A nanobody against a helical face of a monooxygenase

A largely helical surface offers little free backbone for hydrogen bonding, so a binder must rely heavily on fitting side chains. On this antibiotic biosynthesis monooxygenase from Bacteroidota, nonpolar patches lie among charged groups, and the problem is to cover the former without stranding the latter away from water. All structures and binding effects described here are computed, not measured in a laboratory.

Target sequence: MEKEVIVKWTIKETETAEILKLLPALAEATKKEPGNVYYAIYQSETNPHELILHERYTDAQAQEDHKNSAHYQAIVAGKIIPHLEAREVYVVKQLF

Starting nanobody: QVQLQESGGGLVQAGGSLRLSCAASGRTSGITAMGWFRQAPGKEREFVATVFFGTGKIVYADFVKGRFTLSRDNAKNMVYLQMNSLKPEDTAVYYCGAWRQGGLGSTERTKRYWGQGTQVTVSS

Predicted structure:
């Protein structure tokens, strides 16, 4: 069963520029995961410090593999999460 | 699968230096990244540094602040962590990690491997 999540990151204002520099490498590595179906990062047009991530994985194990990946551990856990003011995760199911 | 052997840990005075080594063996052809993590007693395992083989990019934890340098021997699937200006708070077991990922169209799942760790102790 596919796993799909929408994530909102609210970044500390002083850290946004540096975090944006990390995103191309994160996205490139994630899209190469055999279990990643979809991965996109959006920036809010009204608040540059808010990002939305849309992620889809082939199953629960593929999502867990993503969390254990080198790029997640180094970039997301190691460099990004410490500079977030808020992190909201929505586990979702596509209805239409 | 992949076996990882760390070496180079030990006891050192504050301000001193150590060089950690990690050799990957076994099924190494699919390794896409190698790096270092550390765990002090009573704390969670913490990211230190990782090199991504495809791009050569290296990412360091914020606390490193230029004191540690990760390097890679491209021919040997080895990584090294040169640790300078060591502080007592750097005391931990240092673990080498390696990641294998299947390519596009592969059924092989992403796997993460750890070494057994090497103790680094920094005395004041």
């Amino acid at each position: 069963m596919e796993k799909e999540v929408i994530v909102k990151w609210t970044i500390k204002e002083t850290e946004t520029a540096e975090i944006l520099k990390l995103l191309p490498a994160l996205a490139e590595a994630t899209k190469k995961e055999p279990g990643n179906v979809y991965y996109a990062i959006y920036q809010s047009e009204t608040n540059p410090h808010e990002l939305i991530l849309h992620e889809r994985y082939t199953d629960a194990q593929a999502q867990e593999d993503h969390k254990n990946s080198a790029h997640y551990q180094a970039i997301v856990a190691g460099k990004i999460i410490p500079h977030l003011e808020a992190r909201e995760v929505y586990v979702v199911k596509q209805l239409f | 699968q992949v076996q990882l052997q760390e070496s180079g840990g030990g006891l050192v005075q504050a301000g001193g230096s150590l060089r950690l080594s990690c050799a990957a063996s076994g099924r190494t052809s699919g390794i896409t990244a190698m790096g270092w993590f550390r765990q002090a007693p009573g704390k969670e395992r913490e990211f230190v540094a990782t090199v991504f083989f495809g791009t050569g990019k290296i990412v360091y934890a914020d606390f490193v602040k230029g004191r540690f340098t990760l390097s890679r021997d491209n021919a040997k699937n080895m990584v090294y962590l040169q640790m300078n200006s060591l502080k007592p708070e750097d005391t931990a077991v240092y673990y080498c990690g390696a990641w294998r990922q299947g390519g596009l169209g592969s059924t092989e799942r992403t796997k993460r491997y750890w070494g057994q760790g090497t103790q680094v102790t920094v005395s004041s």

Numbering runs sequentially along each chain, without an antibody scheme. At the start, the binder's F37, F47, F52 and V59 cover the target stretch from A70 to K79, and its W99 lies against target S69 and A70. Salt bridges join binder D62 to target K79, and binder R109 to target D59 and D65. Each trial changes the binder and is compared with the baseline, the best design so far.

The first trial, T110→S + R112→Y, ranks far lower. In CDR3, T110 only grazes target P34 and D65, while R112 lies against target N68 and hydrogen-bonds to it. The variant has no reliable predicted placement, so its contacts cannot be read. A rigid ring may suit position 112 poorly, but the changes are not separated.

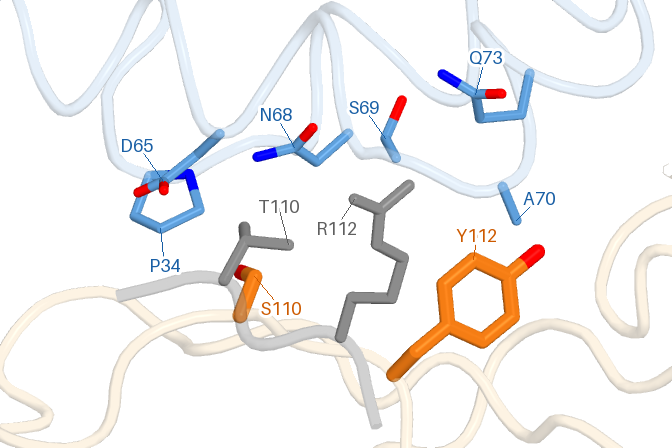
R112→Y and T110→S near target P34, D65 and N68, with old side chains gray, new ones orange and target residues blue. These views use one predicted model apiece and draw its polar contacts as dashes; the text goes by what most predictions agree on, which may be fewer bonds.

With K57→R + G102→A, predicted affinity falls steeply. K57 in CDR2 rests against target A25, and G102 in CDR3 skims target P34. Both changes add bulk, but the modelled complex is too uncertain to show whether either causes crowding.

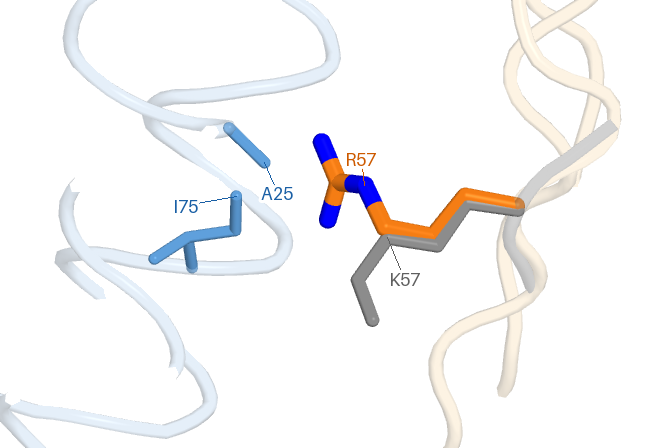
K57→R near target A25 and I75, with the variant laid onto the earlier pose.

K57→F + T110→I comes out ahead in the prediction. F57 keeps the contact with target A25, and I110 settles against target E33, where threonine only brushed nearby residues. Nonpolar side chains plausibly suit both an alanine and the carbon stem of a glutamate, though the credit belongs to the pair. Both enter the baseline.

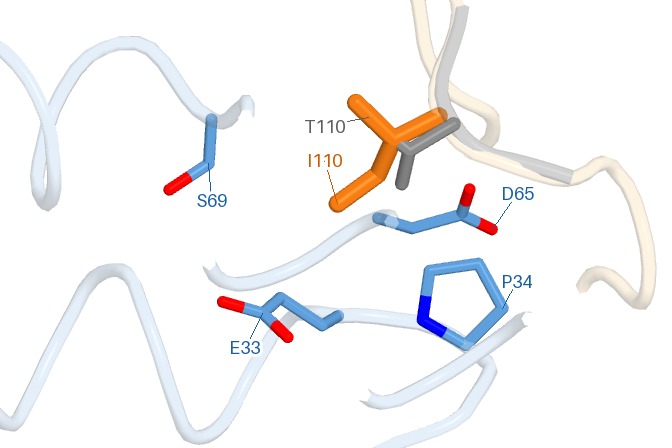
T110→I among target E33, P34, D65 and S69.

R112→Q ranks higher and is carried forward. Glutamine still lies against target N68, but its hydrogen bond goes to target Q73 instead. Binder F47 also gains contact with target K79, and binder V59 with target I75. A shorter, neutral side chain seems to fit these two uncharged amides better than arginine does.

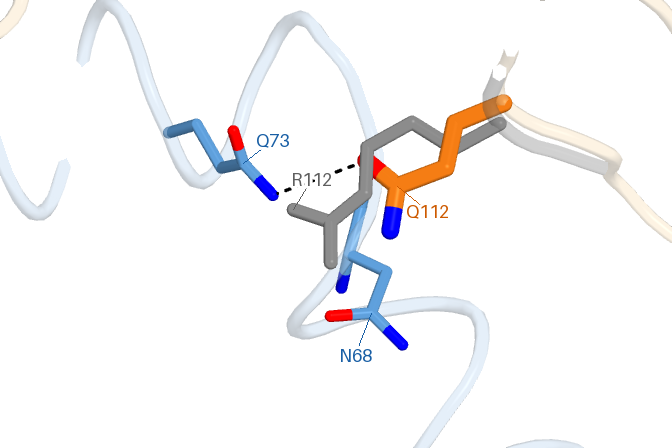
R112→Q beside target N68 and Q73.

Predicted affinity falls with F57→E + I110→V. Glutamate hardly reaches target A25, and valine keeps target E33 but trades D65 for S69. Binder F47, T50 and F52 also lose contacts. Placing a charge beside a nonpolar patch is a likely cost, although the smaller valine may contribute.

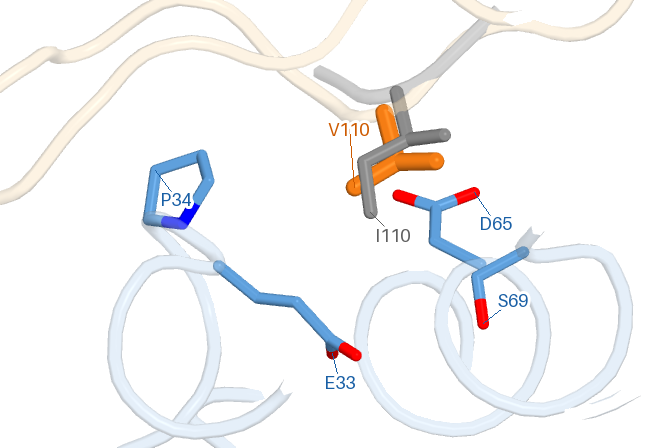
I110→V among target E33, P34, D65 and S69.

G103→P leaves the ranking essentially unchanged and is not kept. Neither residue makes lasting contact with the target, so this part of CDR3 appears to accept a stiffer backbone without profiting from it.

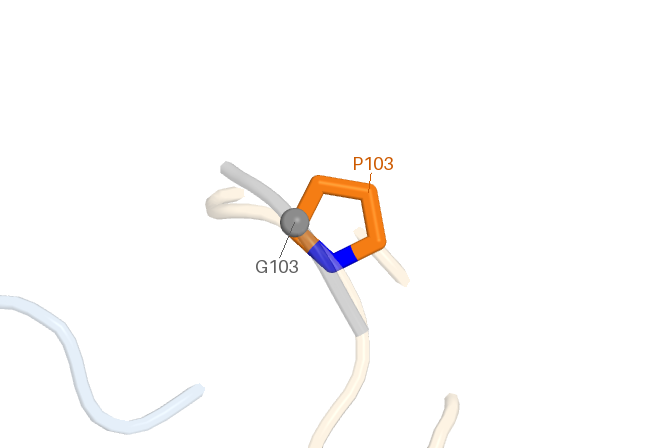
G103→P, with no target residue close enough to draw.

F52→G + I110→V comes out far behind in the prediction. F52 in CDR2 covers target A70, H71 and I75, and I110 meets target E33 and D65; the variant cannot be placed with confidence. Valine appeared earlier in a milder loss, which casts suspicion on removing the ring, without proving it responsible.

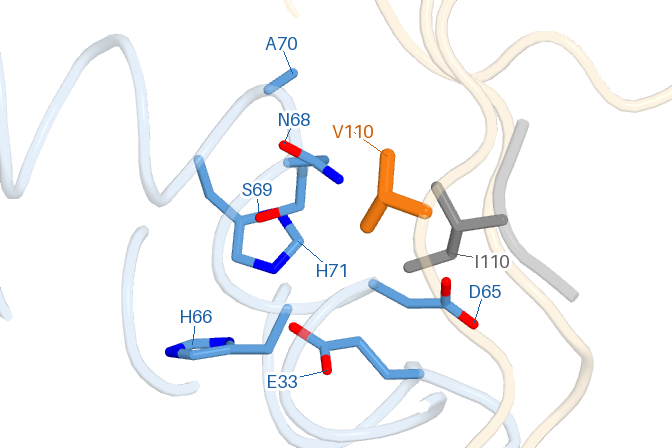
I110→V near target E33, D65 and S69, with the variant laid onto the earlier pose.

On its own, R109→S ranks lower. The CDR3 arginine lies along target Q61 and forms a salt bridge with target D65, which serine scarcely touches. This acidic corner evidently favors a long, positively charged side chain.

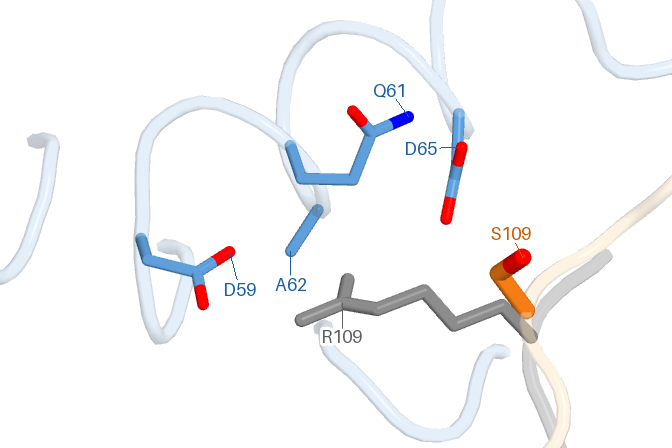
R109→S facing target D59, Q61, A62 and D65.

G54→A + R100→V lowers predicted affinity. Neither position, in CDR2 and CDR3 respectively, holds onto the target before or after, although binder Q112 loses its contact with target N68. The direct contacts do not explain this result.

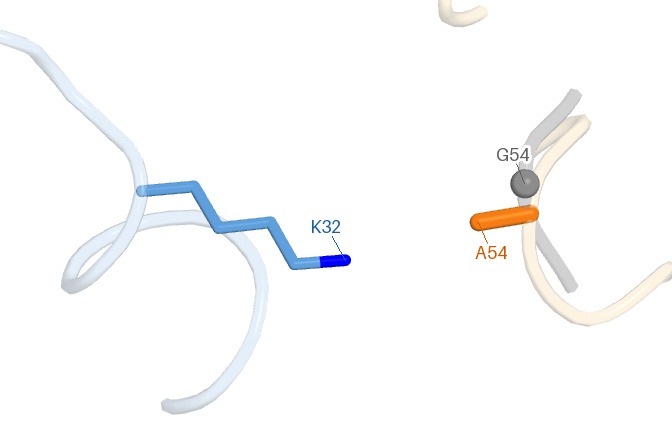
G54→A near target K32.

The pair F52→S + S106→T falls behind in the prediction. Serine gives up the ring's contacts with target A70, H71 and I75, and threonine loses a faint CDR3 contact with target P34. New contacts from binder V59 and Q101 apparently cannot make up for the uncovered surface.

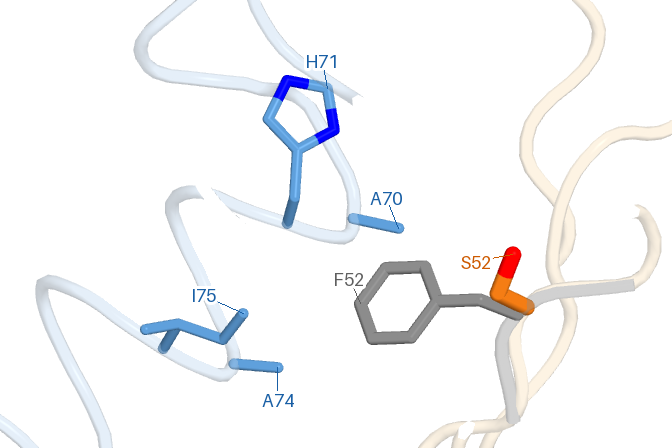
F52→S opposite target A70, H71, A74 and I75.

F52→L + E108→R ranks about level with the baseline, which stays. Leucine retains only target H71, while arginine in CDR3 lies against target P34, which glutamate merely skimmed. Leucine may be an adequate nonpolar substitute, or a gain at 108 may offset a loss at 52.

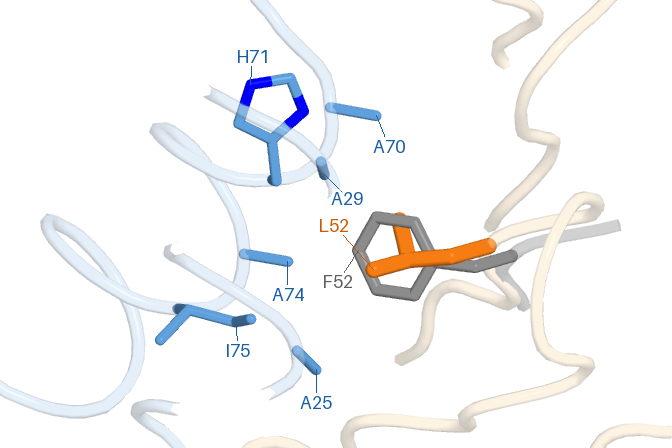
F52→L near target A70, H71, A74 and I75.

Predicted affinity drops sharply with S106→I + R109→S. Serine 109 touches target D65 but cannot form the salt bridge, and isoleucine loses the light contact of S106 with target P34. Since R109→S alone cost less on the same baseline, isoleucine seems to add a penalty, for reasons the contacts leave unclear.

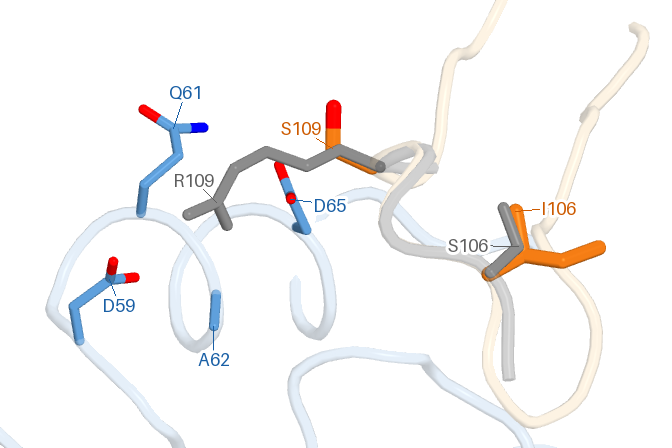
R109→S and S106→I, with target D59, Q61, A62 and D65.

G54→D + L104→P ranks higher. Neither old residue engages the target, whereas aspartate forms a salt bridge with target K32 and proline rests against that same lysine. Binder Q101 now meets target P34, and binder G105 makes a backbone-to-backbone hydrogen bond with it, while binder F47, T50 and Q112 give up contacts. Pairing the lysine's charge and bracing CDR3 could both help, and the two changes join the baseline together.

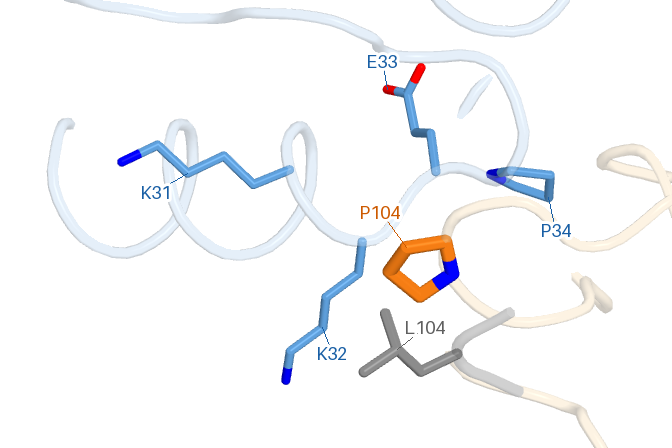
L104→P near target K31, K32, E33 and P34, with the old binder laid onto the new pose.

T50→F + G102→M ranks far lower. T50 in CDR2 lies at the edge of contact with target A70 and A74, as G102 does with target K32 and P34. No dependable complex emerges, perhaps because one or both gaps are too narrow for a large side chain.

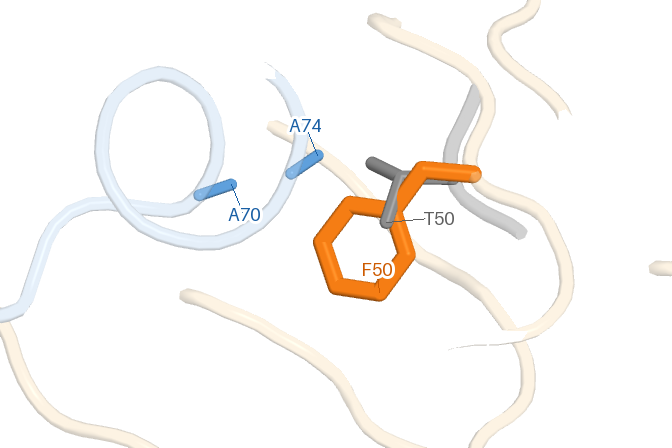
T50→F beside target A70 and A74.

With G103→F + S106→L, the design comes out behind in the prediction. Phenylalanine loses the glycine's slight contact with target K32 and P34, and leucine, like serine, only brushes P34. Binder Q112 regains target N68, but the backbone bond from binder G105 disappears, suggesting that the added bulk shifts the loop.

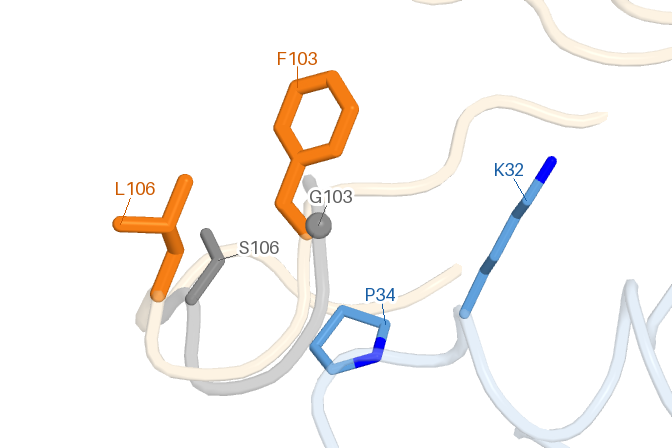
G103→F and S106→L near target K32 and P34.

W99→H + Q112→T brings a large fall in predicted affinity. Histidine stays against target S69 and A70 but lacks the tryptophan's hydrogen bond to the backbone of target N68. Threonine bonds to that backbone instead, where glutamine had only loose contact. Binder G105 loses its bond too, and binder I110 leaves target S69, so replacing one hydrogen bond apparently does not preserve the fit of CDR3.

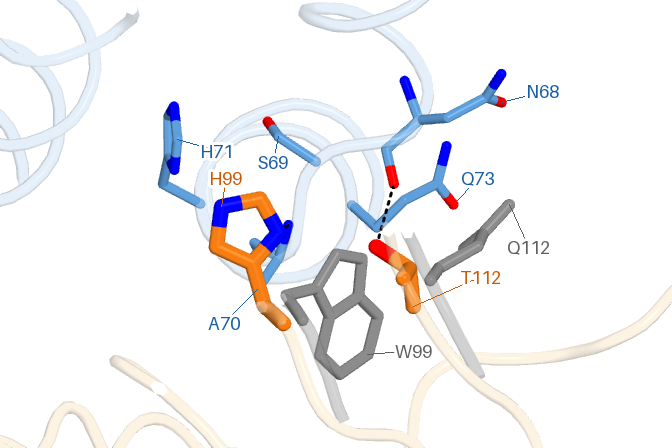
W99→H and Q112→T near target N68, S69, A70 and Q73.

The single change G103→D ranks lower. Glycine skims target K32 and P34, but aspartate finds no steady partner, even with a lysine in the neighborhood. Binder T50 gains contact with target A74. The cost may lie in loop shape, which the contacts cannot establish.

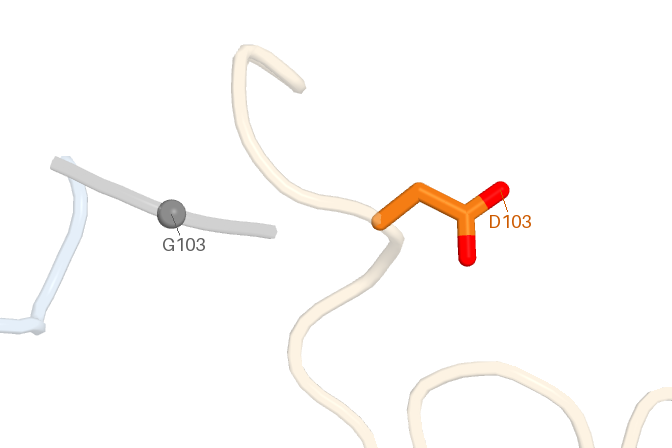
G103→D, with the old binder laid onto the new pose and no target residue close enough to draw.

Predicted affinity falls for Q101→D + G105→L. Q101 hydrogen-bonds to the backbone of target K32 and lies against target P34, to which G105 also bonds. Both replacements lose these contacts, and binder P104 leaves K32. Aspartate lacks glutamine's reach and donor group, and leucine may disfavor the backbone shape that glycine allows.

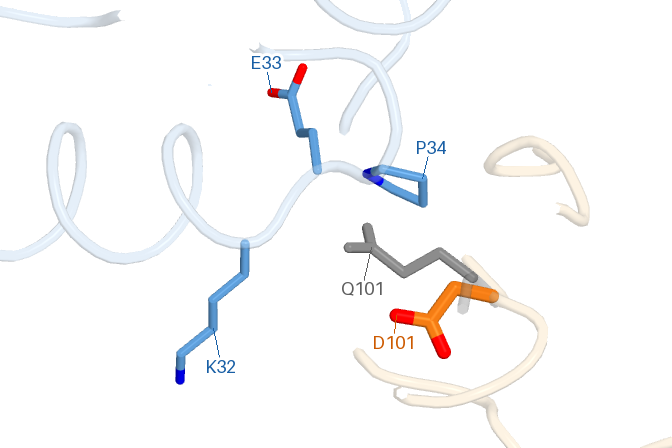
Q101→D near target K32, E33 and P34.

A33→Q + G102→Y comes out far behind in the prediction. In CDR1, glutamine presses against target A70, which alanine only grazed, while tyrosine merely brushes target P34. Binder F52 loses A70, binder F47 loses target G78, and the G105 bond breaks. The larger residues seem to displace useful contacts.

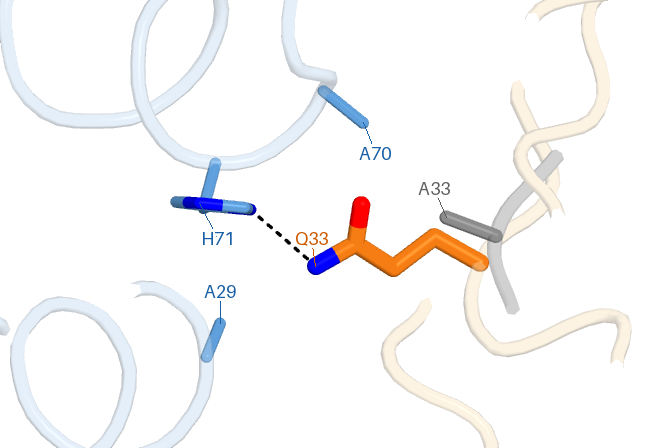
A33→Q near target A29, A70 and H71.

The best design overall carries G54→D + K57→F + L104→P + T110→I + R112→Q. It ranks far higher than the start, and its predicted interface is confident.

Final nanobody: QVQLQESGGGLVQAGGSLRLSCAASGRTSGITAMGWFRQAPGKEREFVATVFFDTGFIVYADFVKGRFTLSRDNAKNMVYLQMNSLKPEDTAVYYCGAWRQGGPGSTERIKQYWGQGTQVTVSS

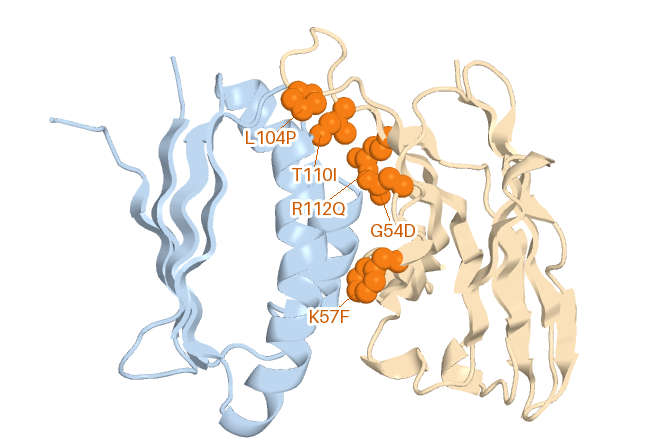
The final complex, with the target pale blue, the binder pale orange and side chains that differ from the start as orange spheres.

The predictions favor nonpolar cover for this target's helices. Binder F37 and F47 meet target Q73, A74 and G78; F52 and V59 cover I75 and its neighbors; and F57 lies over L22 and A25. Binder W99 combines a broad ring with a hydrogen bond to the target backbone, and I110 supplies a nonpolar contact beside it. Charges are favored where they have partners: binder D54 with target K32, D62 with K79, and R109 with D59 and D65. Neutral glutamine is preferred to arginine at binder position 112, and binder Q101, P104 and G105 fit the target stretch from K32 to P34.

The predictions discourage shortening binder R109 or putting aspartate at 103. With less certainty, because the changes came in pairs, they also discourage a tiny residue at 52, an acid at 57, and added bulk at 33, 50, 102, 105 or 106.